Client: What surface does this nanobody cover?

Consultant: It lies across several strands and a neighboring helical stretch of the Oceanivirga PTS system beta-glucoside-specific transporter subunit IIABC. All structures and effects here are computed predictions, not measurements.

Client: Here are the sequences, each numbered sequentially, without an antibody scheme.

Target: MFFSKDYKEIANEIFKNVGGKENIVSLDNCSTRVRVEVKNIDKVDIKSIVKAGAKEVLISGEDYLQIVVGPTMVAPVTDAIKVLYYED

Starting binder: QVQLQESGGGLVQAGSSLRLACAATGSTSNIYSMGWYRQAPGKQRGMVAIIALLGSTDYADSVKGRFTISRDNAKNTVYLQMNSLKPEDTATYYCHALSLAGGRDGGGGKNYWGQGTQVTVSS

Predicted structure:
Amino acid sequence: MFFSKDYKEIANEIFKNVGGKENIVSLDNCSTRVRVEVKNIDKVDIKSIVKAGAKEVLISGEDYLQIVVGPTMVAPVTDAIKVLYYED
Amino acid sequence: QVQLQESGGGLVQAGSSLRLACAATGSTSNIYSMGWYRQAPGKQRGMVAIIALLGSTDYADSVKGRFTISRDNAKNTVYLQMNSLKPEDTATYYCHALSLAGGRDGGGGKNYWGQGTQVTVSS
Repeated sequence: MFFSKDYKEIANEIFKNVGGKENIVSLDNCSTRVRVEVKNIDKVDIKSIVKAGAKEVLISGEDYLQIVVGPTMVAPVTDAIKVLYYED
Repeated sequence: QVQLQESGGGLVQAGSSLRLACAATGSTSNIYSMGWYRQAPGKQRGMVAIIALLGSTDYADSVKGRFTISRDNAKNTVYLQMNSLKPEDTATYYCHALSLAGGRDGGGGKNYWGQGTQVTVSS
């Protein structure tokens, strides 16, 4: 049962578990991954992001993460996180 | 605690290949990702390649197409195959591991570093 079609719900969980607006420095995506630069990597909750439906999280350096969501979900998830960022 | 031991460095001519290995020992059951970073004199340490538990990878742009990271989870070992080496690849290469042991739900985990292995590429 792998139907997580609610990209808004996944986006909410990613937004919360990367530390919210105050922790996000930059946000974009590639073809399969949401890419987030953060101020404090210790506020990132990898387990919660995977539980919400991400396949995997890569953390590189001290402040950069990539959230693997796949080619179908990546654009709508990224756009939904941007909406959350600007409404907050 | 996790201990990381690198091997495979050396002095080679440009265009050559090297294969680095890094073996993890100790409390290895919660290692989430492993990777390679490098530092040349006078520069900051930078990511070269990382590989997460399920096989997702990322590479620095300067090494894409030339370097390949892989891991053997049964041996707790990560490898870096370095092809078409350039003098610009000269650096100390450090193994890195991210462990999620000791964190609660939420939190970044613990970082472990090897002592480094020298790669020198002459022209």

Take L53G with L100A. Binder Leu53's backbone hydrogen-bonds to target Glu56, and binder Leu100 rests against target Ile46 and Lys47.

Consultant: Predicted binding is far weaker, with no reliable pose. Lost hydrophobic packing or a floppier CDR2 could be responsible.

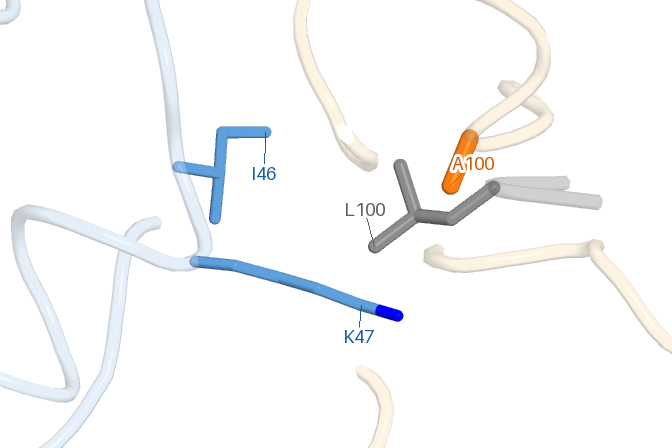
L100A beside target Ile46 and Lys47, with the old side chain gray, the new orange and target residues blue. Each close-up shows one of several predicted models, with close polar atoms joined by dashes; only those that persist from model to model count as bonds in the text.

Client: What about Y32S and S56R? Binder Tyr32 touches target Ile46 and bonds to Val57's backbone; binder Ser56 bonds to target Glu56 and touches Leu58.

Consultant: The modelled interface deteriorates sharply, leaving the placement uncertain. Losing the aromatic ring or crowding CDR2 might explain it.

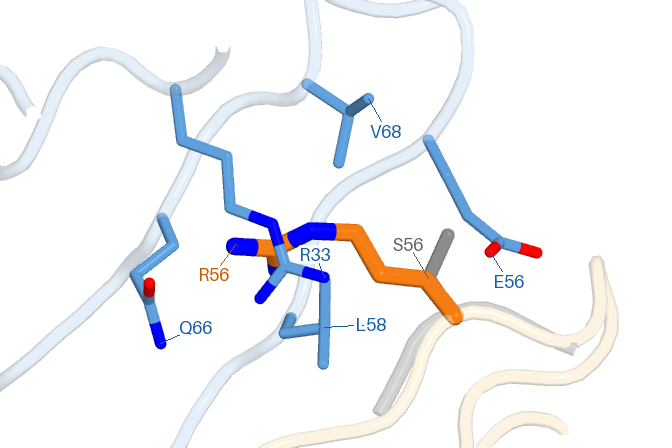
S56R overlaid on the earlier pose, near target Glu56 and Leu58.

Client: And A52G, G103P and G109R? Binder Ala52 contacts target Glu56; neither CDR3 glycine has a lasting partner.

Consultant: This variant is predicted to bind better and becomes the incumbent. Binder Arg109 forms a salt bridge with target Asp42 and bonds to the backbones of target Ile41 and Val44. Binder Gly52 only grazes the target, and Pro103 makes no stable contact. Arginine's reach probably helps, though its effect isn't isolated.

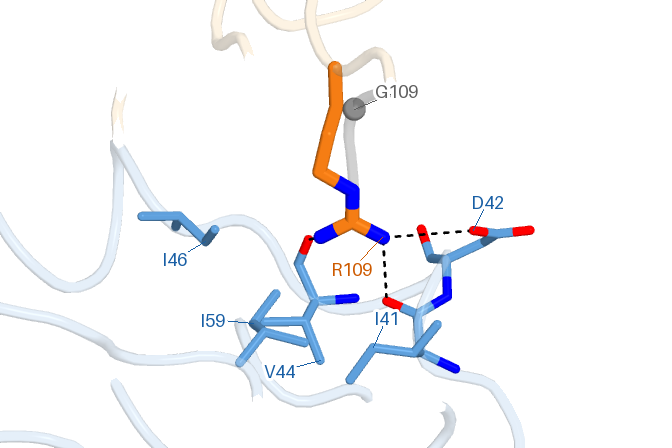
G109R with target Ile41, Asp42 and Val44.

Client: L54T and S56L? Both original residues hydrogen-bond to target Glu56 through their backbones, the serine through its hydroxyl too.

Consultant: Predicted affinity is lower. Binder Thr54 bonds to target Glu56, and binder Leu56 meets target Glu56 and Val68, but that apparently cannot replace the lost backbone bonds.

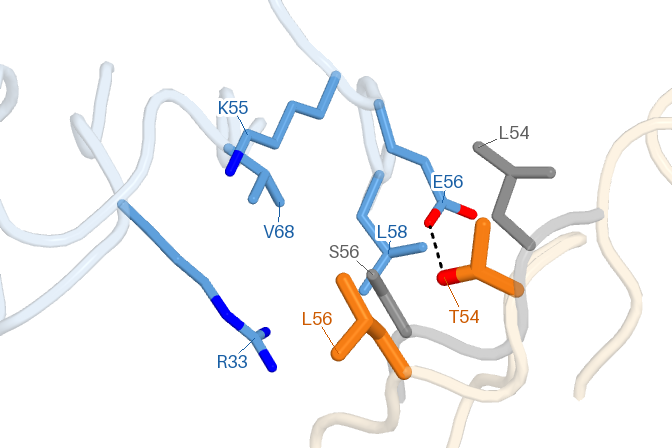
S56L and L54T near target Glu56 and Val68.

Client: Consider Y32A, G52F and L100T. The tyrosine and leucine both lean on target Ile46, while the glycine skims target Glu56 and Leu58.

Consultant: They are predicted to weaken binding greatly, and no dependable pose emerges. Stripping the cover from target Ile46 while adding bulk beside the strand is a plausible cause.

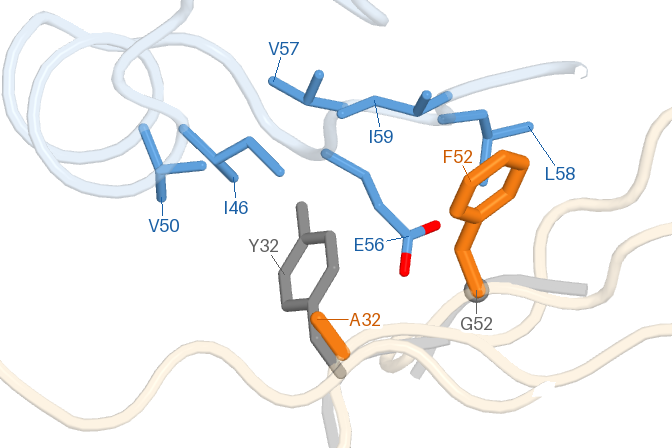
Y32A and G52F overlaid on the earlier pose, near target Ile46, Glu56 and Leu58.

Client: G52S with G55D? Both glycines just brush target Glu56.

Consultant: Predicted binding is much weaker, without a trustworthy placement. The turn may need glycine's compactness, or the aspartate may repel that glutamate.

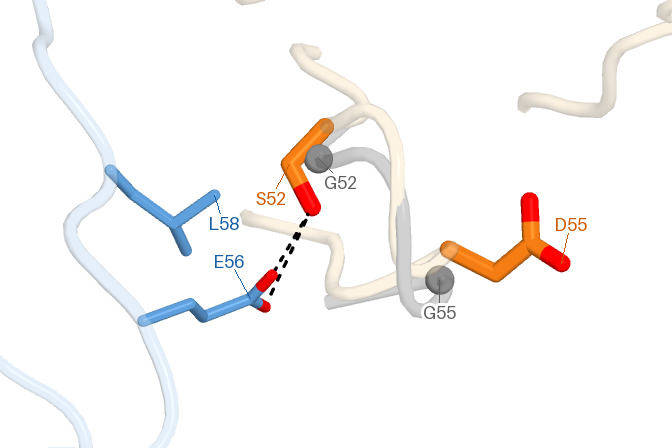
G52S and G55D beside target Glu56 and Leu58.

Client: G52Y and R109H? The glycine makes only glancing contact, and the arginine pairs with target Asp42.

Consultant: This variant is predicted to bind far worse, its pose unresolved. Tyrosine may not fit, and histidine is shorter than arginine and mostly uncharged.

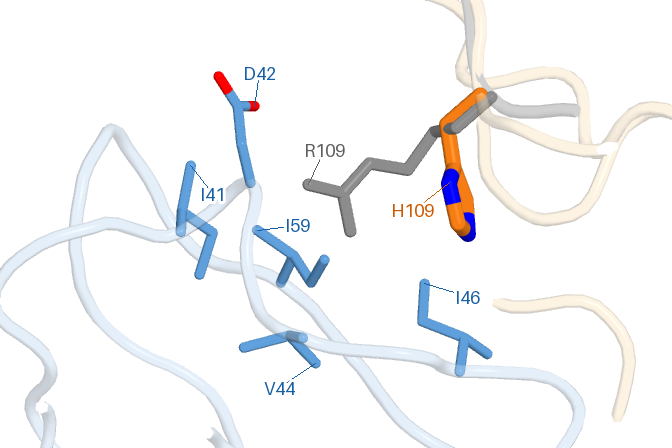
R109H overlaid on the earlier pose, near target Ile41, Asp42 and Val44.

Client: How about L53D, L54R and S56D, where each original backbone bonds to target Glu56?

Consultant: Predicted affinity is about unchanged, so the incumbent stays. Those bonds all survive, suggesting that backbone geometry matters most here. Binder Asp56 touches target Val68 and sits near the like-charged target Glu56, a repulsion that binder Arg54 may offset.

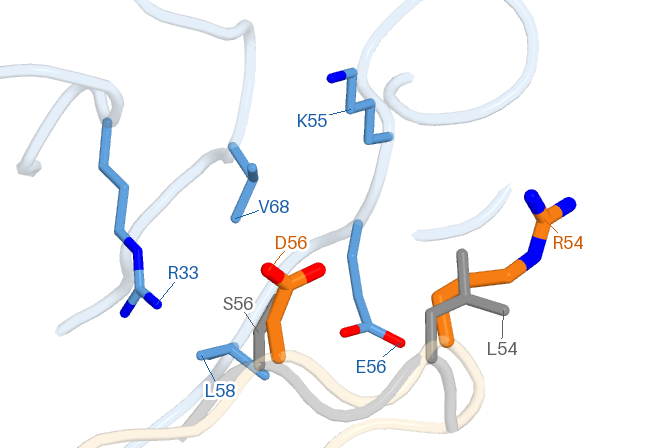
S56D and L54R near target Glu56 and Val68.

Client: S33T, G52S and L98V? Binder Ser33 has no regular partner, the glycine skims the strand, and binder Leu98 grazes target Ile46 and Ile59.

Consultant: The modelled interface deteriorates greatly. Binder Thr33 and Val98 engage target Ile59, and binder Ser52 bonds to target Glu56. But the pose shifts, and binder Tyr32, Leu53 and Arg109 lose hydrogen bonds, perhaps outweighing the gains.

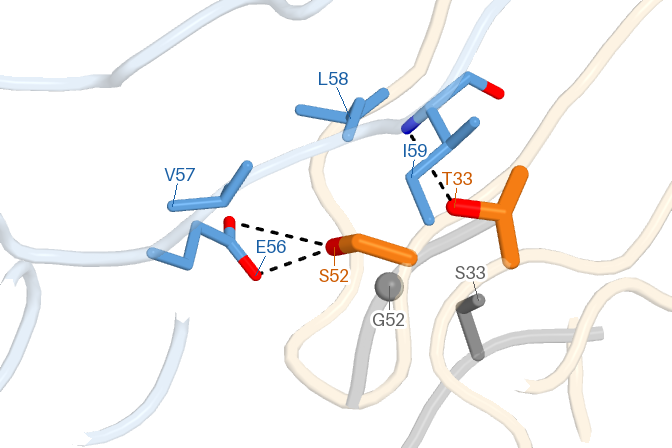
G52S and S33T with target Glu56, Leu58 and Ile59.

Client: And S33T with L54V? The serine is unengaged, and the leucine lies against target Glu56.

Consultant: Predicted binding is stronger, making this the incumbent. In a shifted pose, binder Thr33 bonds to target Ile59's backbone, and binder Val54 contacts target Lys55 and Glu56. Binder Gly55 gains a backbone bond to target Glu56, although binder Tyr32 loses its bond to target Val57. Together, the branched side chains may seat the loops better along the strand.

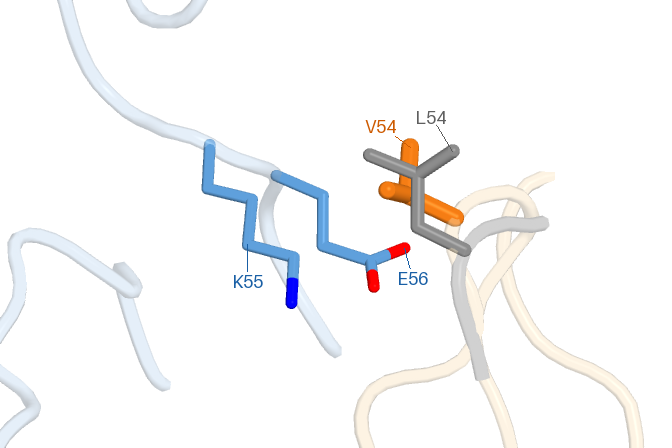
L54V beside target Lys55 and Glu56.

Client: S56N and G102R? The serine bonds to and lies against target Glu56; the glycine scarcely reaches target Val44.

Consultant: Predicted affinity is far lower. Binder Asn56 keeps the bonds and touches target Leu58 and Val68, while binder Arg102 grazes target Lys47. Binder Gly55's bond and Asp105's salt bridge to that lysine disappear, suggesting that the larger residues disturb their neighbors.

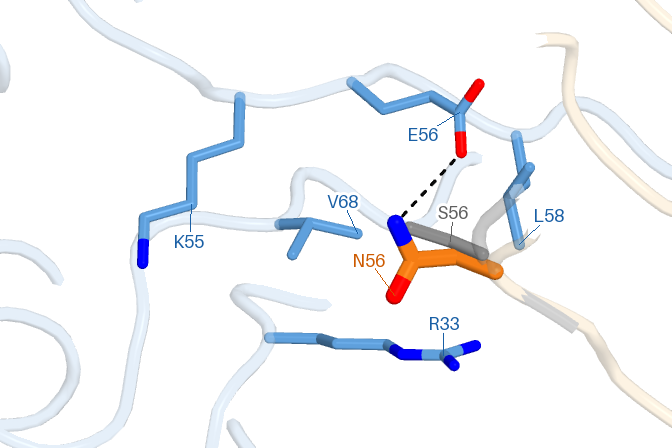
S56N near target Glu56, Leu58 and Val68.

Client: L100R with D105V? The leucine sits on target Ile41 and Ile46, and the aspartate pairs with target Lys47.

Consultant: These edits are predicted to weaken binding severely. Binder Arg100 lies against target Lys47 instead, and binder Val105 loses contact. Giving up both hydrophobic packing and a charge pair is the likely cost.

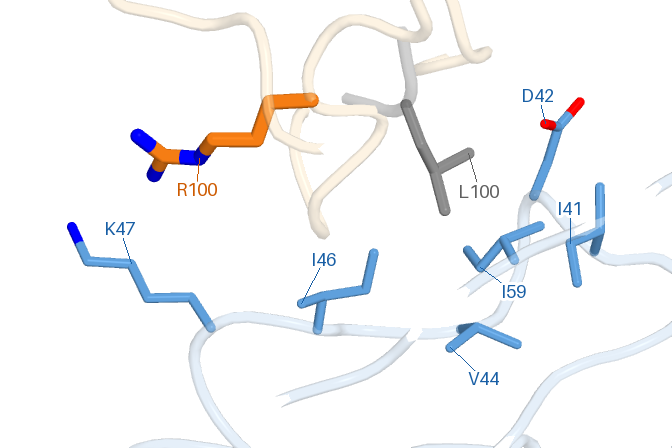
L100R with target Ile41, Ile46 and Lys47.

Client: V54L and A101S? The valine contacts target Lys55 and Glu56; the alanine has no settled contact.

Consultant: The variant is predicted to bind much worse. Binder Leu54 loses target Lys55, and binder Ser101 merely brushes target Lys47. Some earlier contacts return, but the bonds from binder Thr33 and Gly55 vanish, hinting that valine supports the shifted pose.

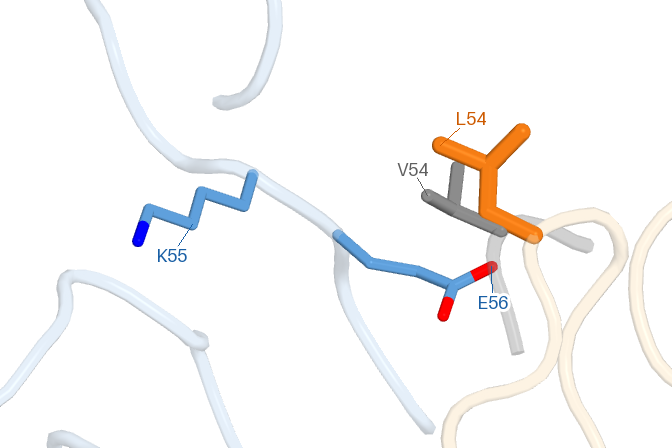
V54L beside target Lys55 and Glu56.

Client: What of T33F, G55D and P103Y? The threonine bonds to target Ile59, the glycine to target Glu56, and the proline now covers target Lys43, Val44 and Asp45.

Consultant: Predicted binding is far weaker, with no credible pose to inspect. The aromatic rings may crowd close contacts, and aspartate again puts an acid near target Glu56.

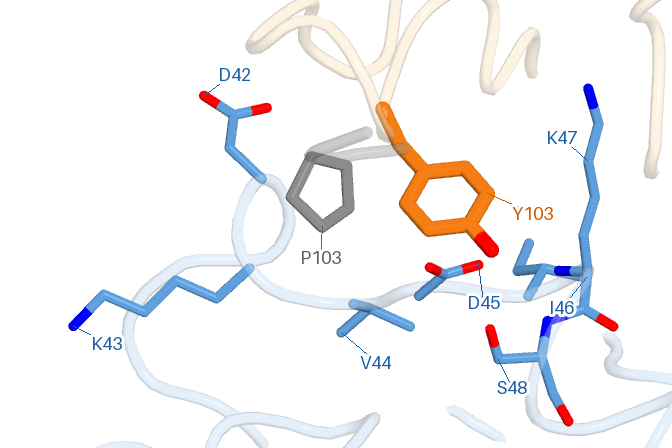
P103Y overlaid on the earlier pose, near target Lys43, Val44 and Asp45.

Client: I31V and L98V? Binder Ile31 makes no consistent contact, and Leu98 rests on target Ile59.

Consultant: The modelled interface improves, giving a new incumbent. Binder Val31 stays unengaged, Val98 retains target Ile59, and binder Leu100 gains target Val44 and Ile59. A shorter neighbor may let the leucine settle in. Since S33T and L98V each appear in improved variants, G52S looks the likeliest liability in their earlier combination.

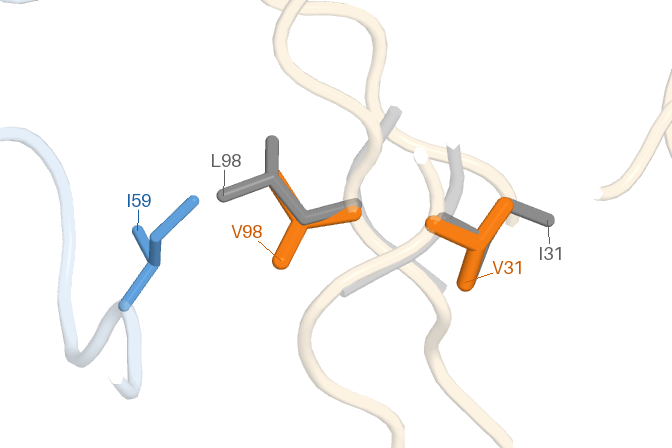
L98V and I31V with target Ile59.

Client: L100F and G102L? The leucine nestles among target Ile41, Val44, Ile46 and Ile59; the glycine lightly touches target Val44.

Consultant: Predicted affinity is much lower. Binder Phe100 retains only target Ile46 and Ile59, and binder Leu102 grazes target Lys47. Binder Pro103 loses packing and Asp105 its salt bridge, so the added bulk probably displaces CDR3.

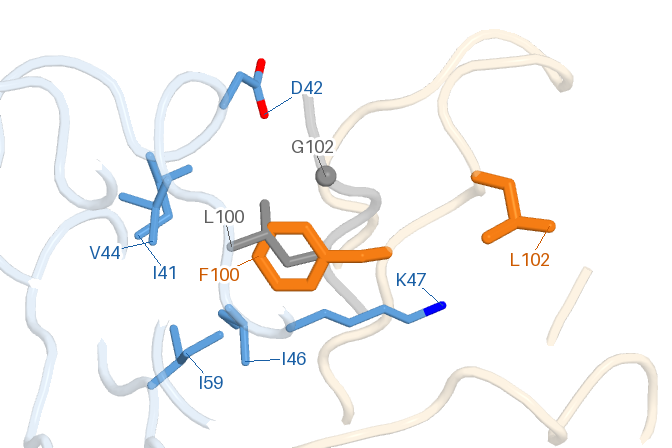
L100F and G102L near target Ile46, Lys47 and Ile59.

Client: Which design is best overall?

Consultant: The incumbent carrying I31V, S33T, A52G, L54V, L98V, G103P and G109R. It is predicted to bind far better than the start, with a confidently modelled interface.

Final binder: QVQLQESGGGLVQAGSSLRLACAATGSTSNVYTMGWYRQAPGKQRGMVAIIGLVGSTDYADSVKGRFTISRDNAKNTVYLQMNSLKPEDTATYYCHAVSLAGPRDGGGRKNYWGQGTQVTVSS

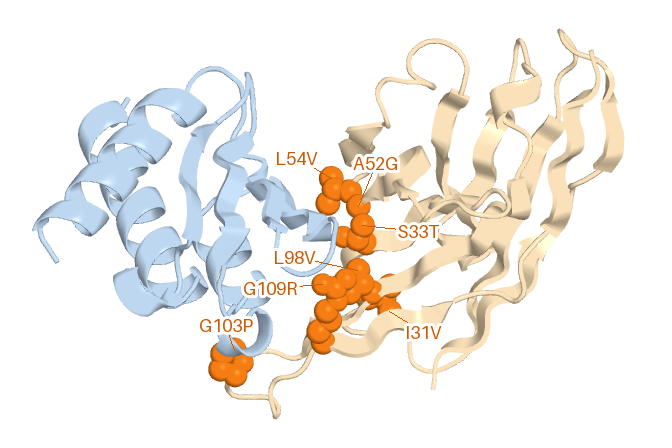
The final complex, with the target pale blue, the binder pale orange and changed side chains as orange spheres.

Client: So what does this target want?

Consultant: The predictions favor a compact CDR2 offering backbone hydrogen bonds to target Glu56, with binder Gly52, Val54, Gly55 and Ser56. They favor moderate hydrophobic bulk, binder Val98 and Leu100, on the patch formed by target Ile41, Val44, Ile46 and Ile59. In CDR1, Tyr32 covers target Ile46 and Thr33 bonds to target Ile59's backbone.

Around these, binder Pro103 rests on the helical stretch, binder Asp105 pairs with target Lys47, and binder Arg109 ends up paired with target Glu62. Because the edits come in groups, individual preferences remain inferences, but the predictions discourage enlarging binder positions 52 or 102, placing an acid at 55, replacing Tyr32 or Leu100, and removing those charge pairs.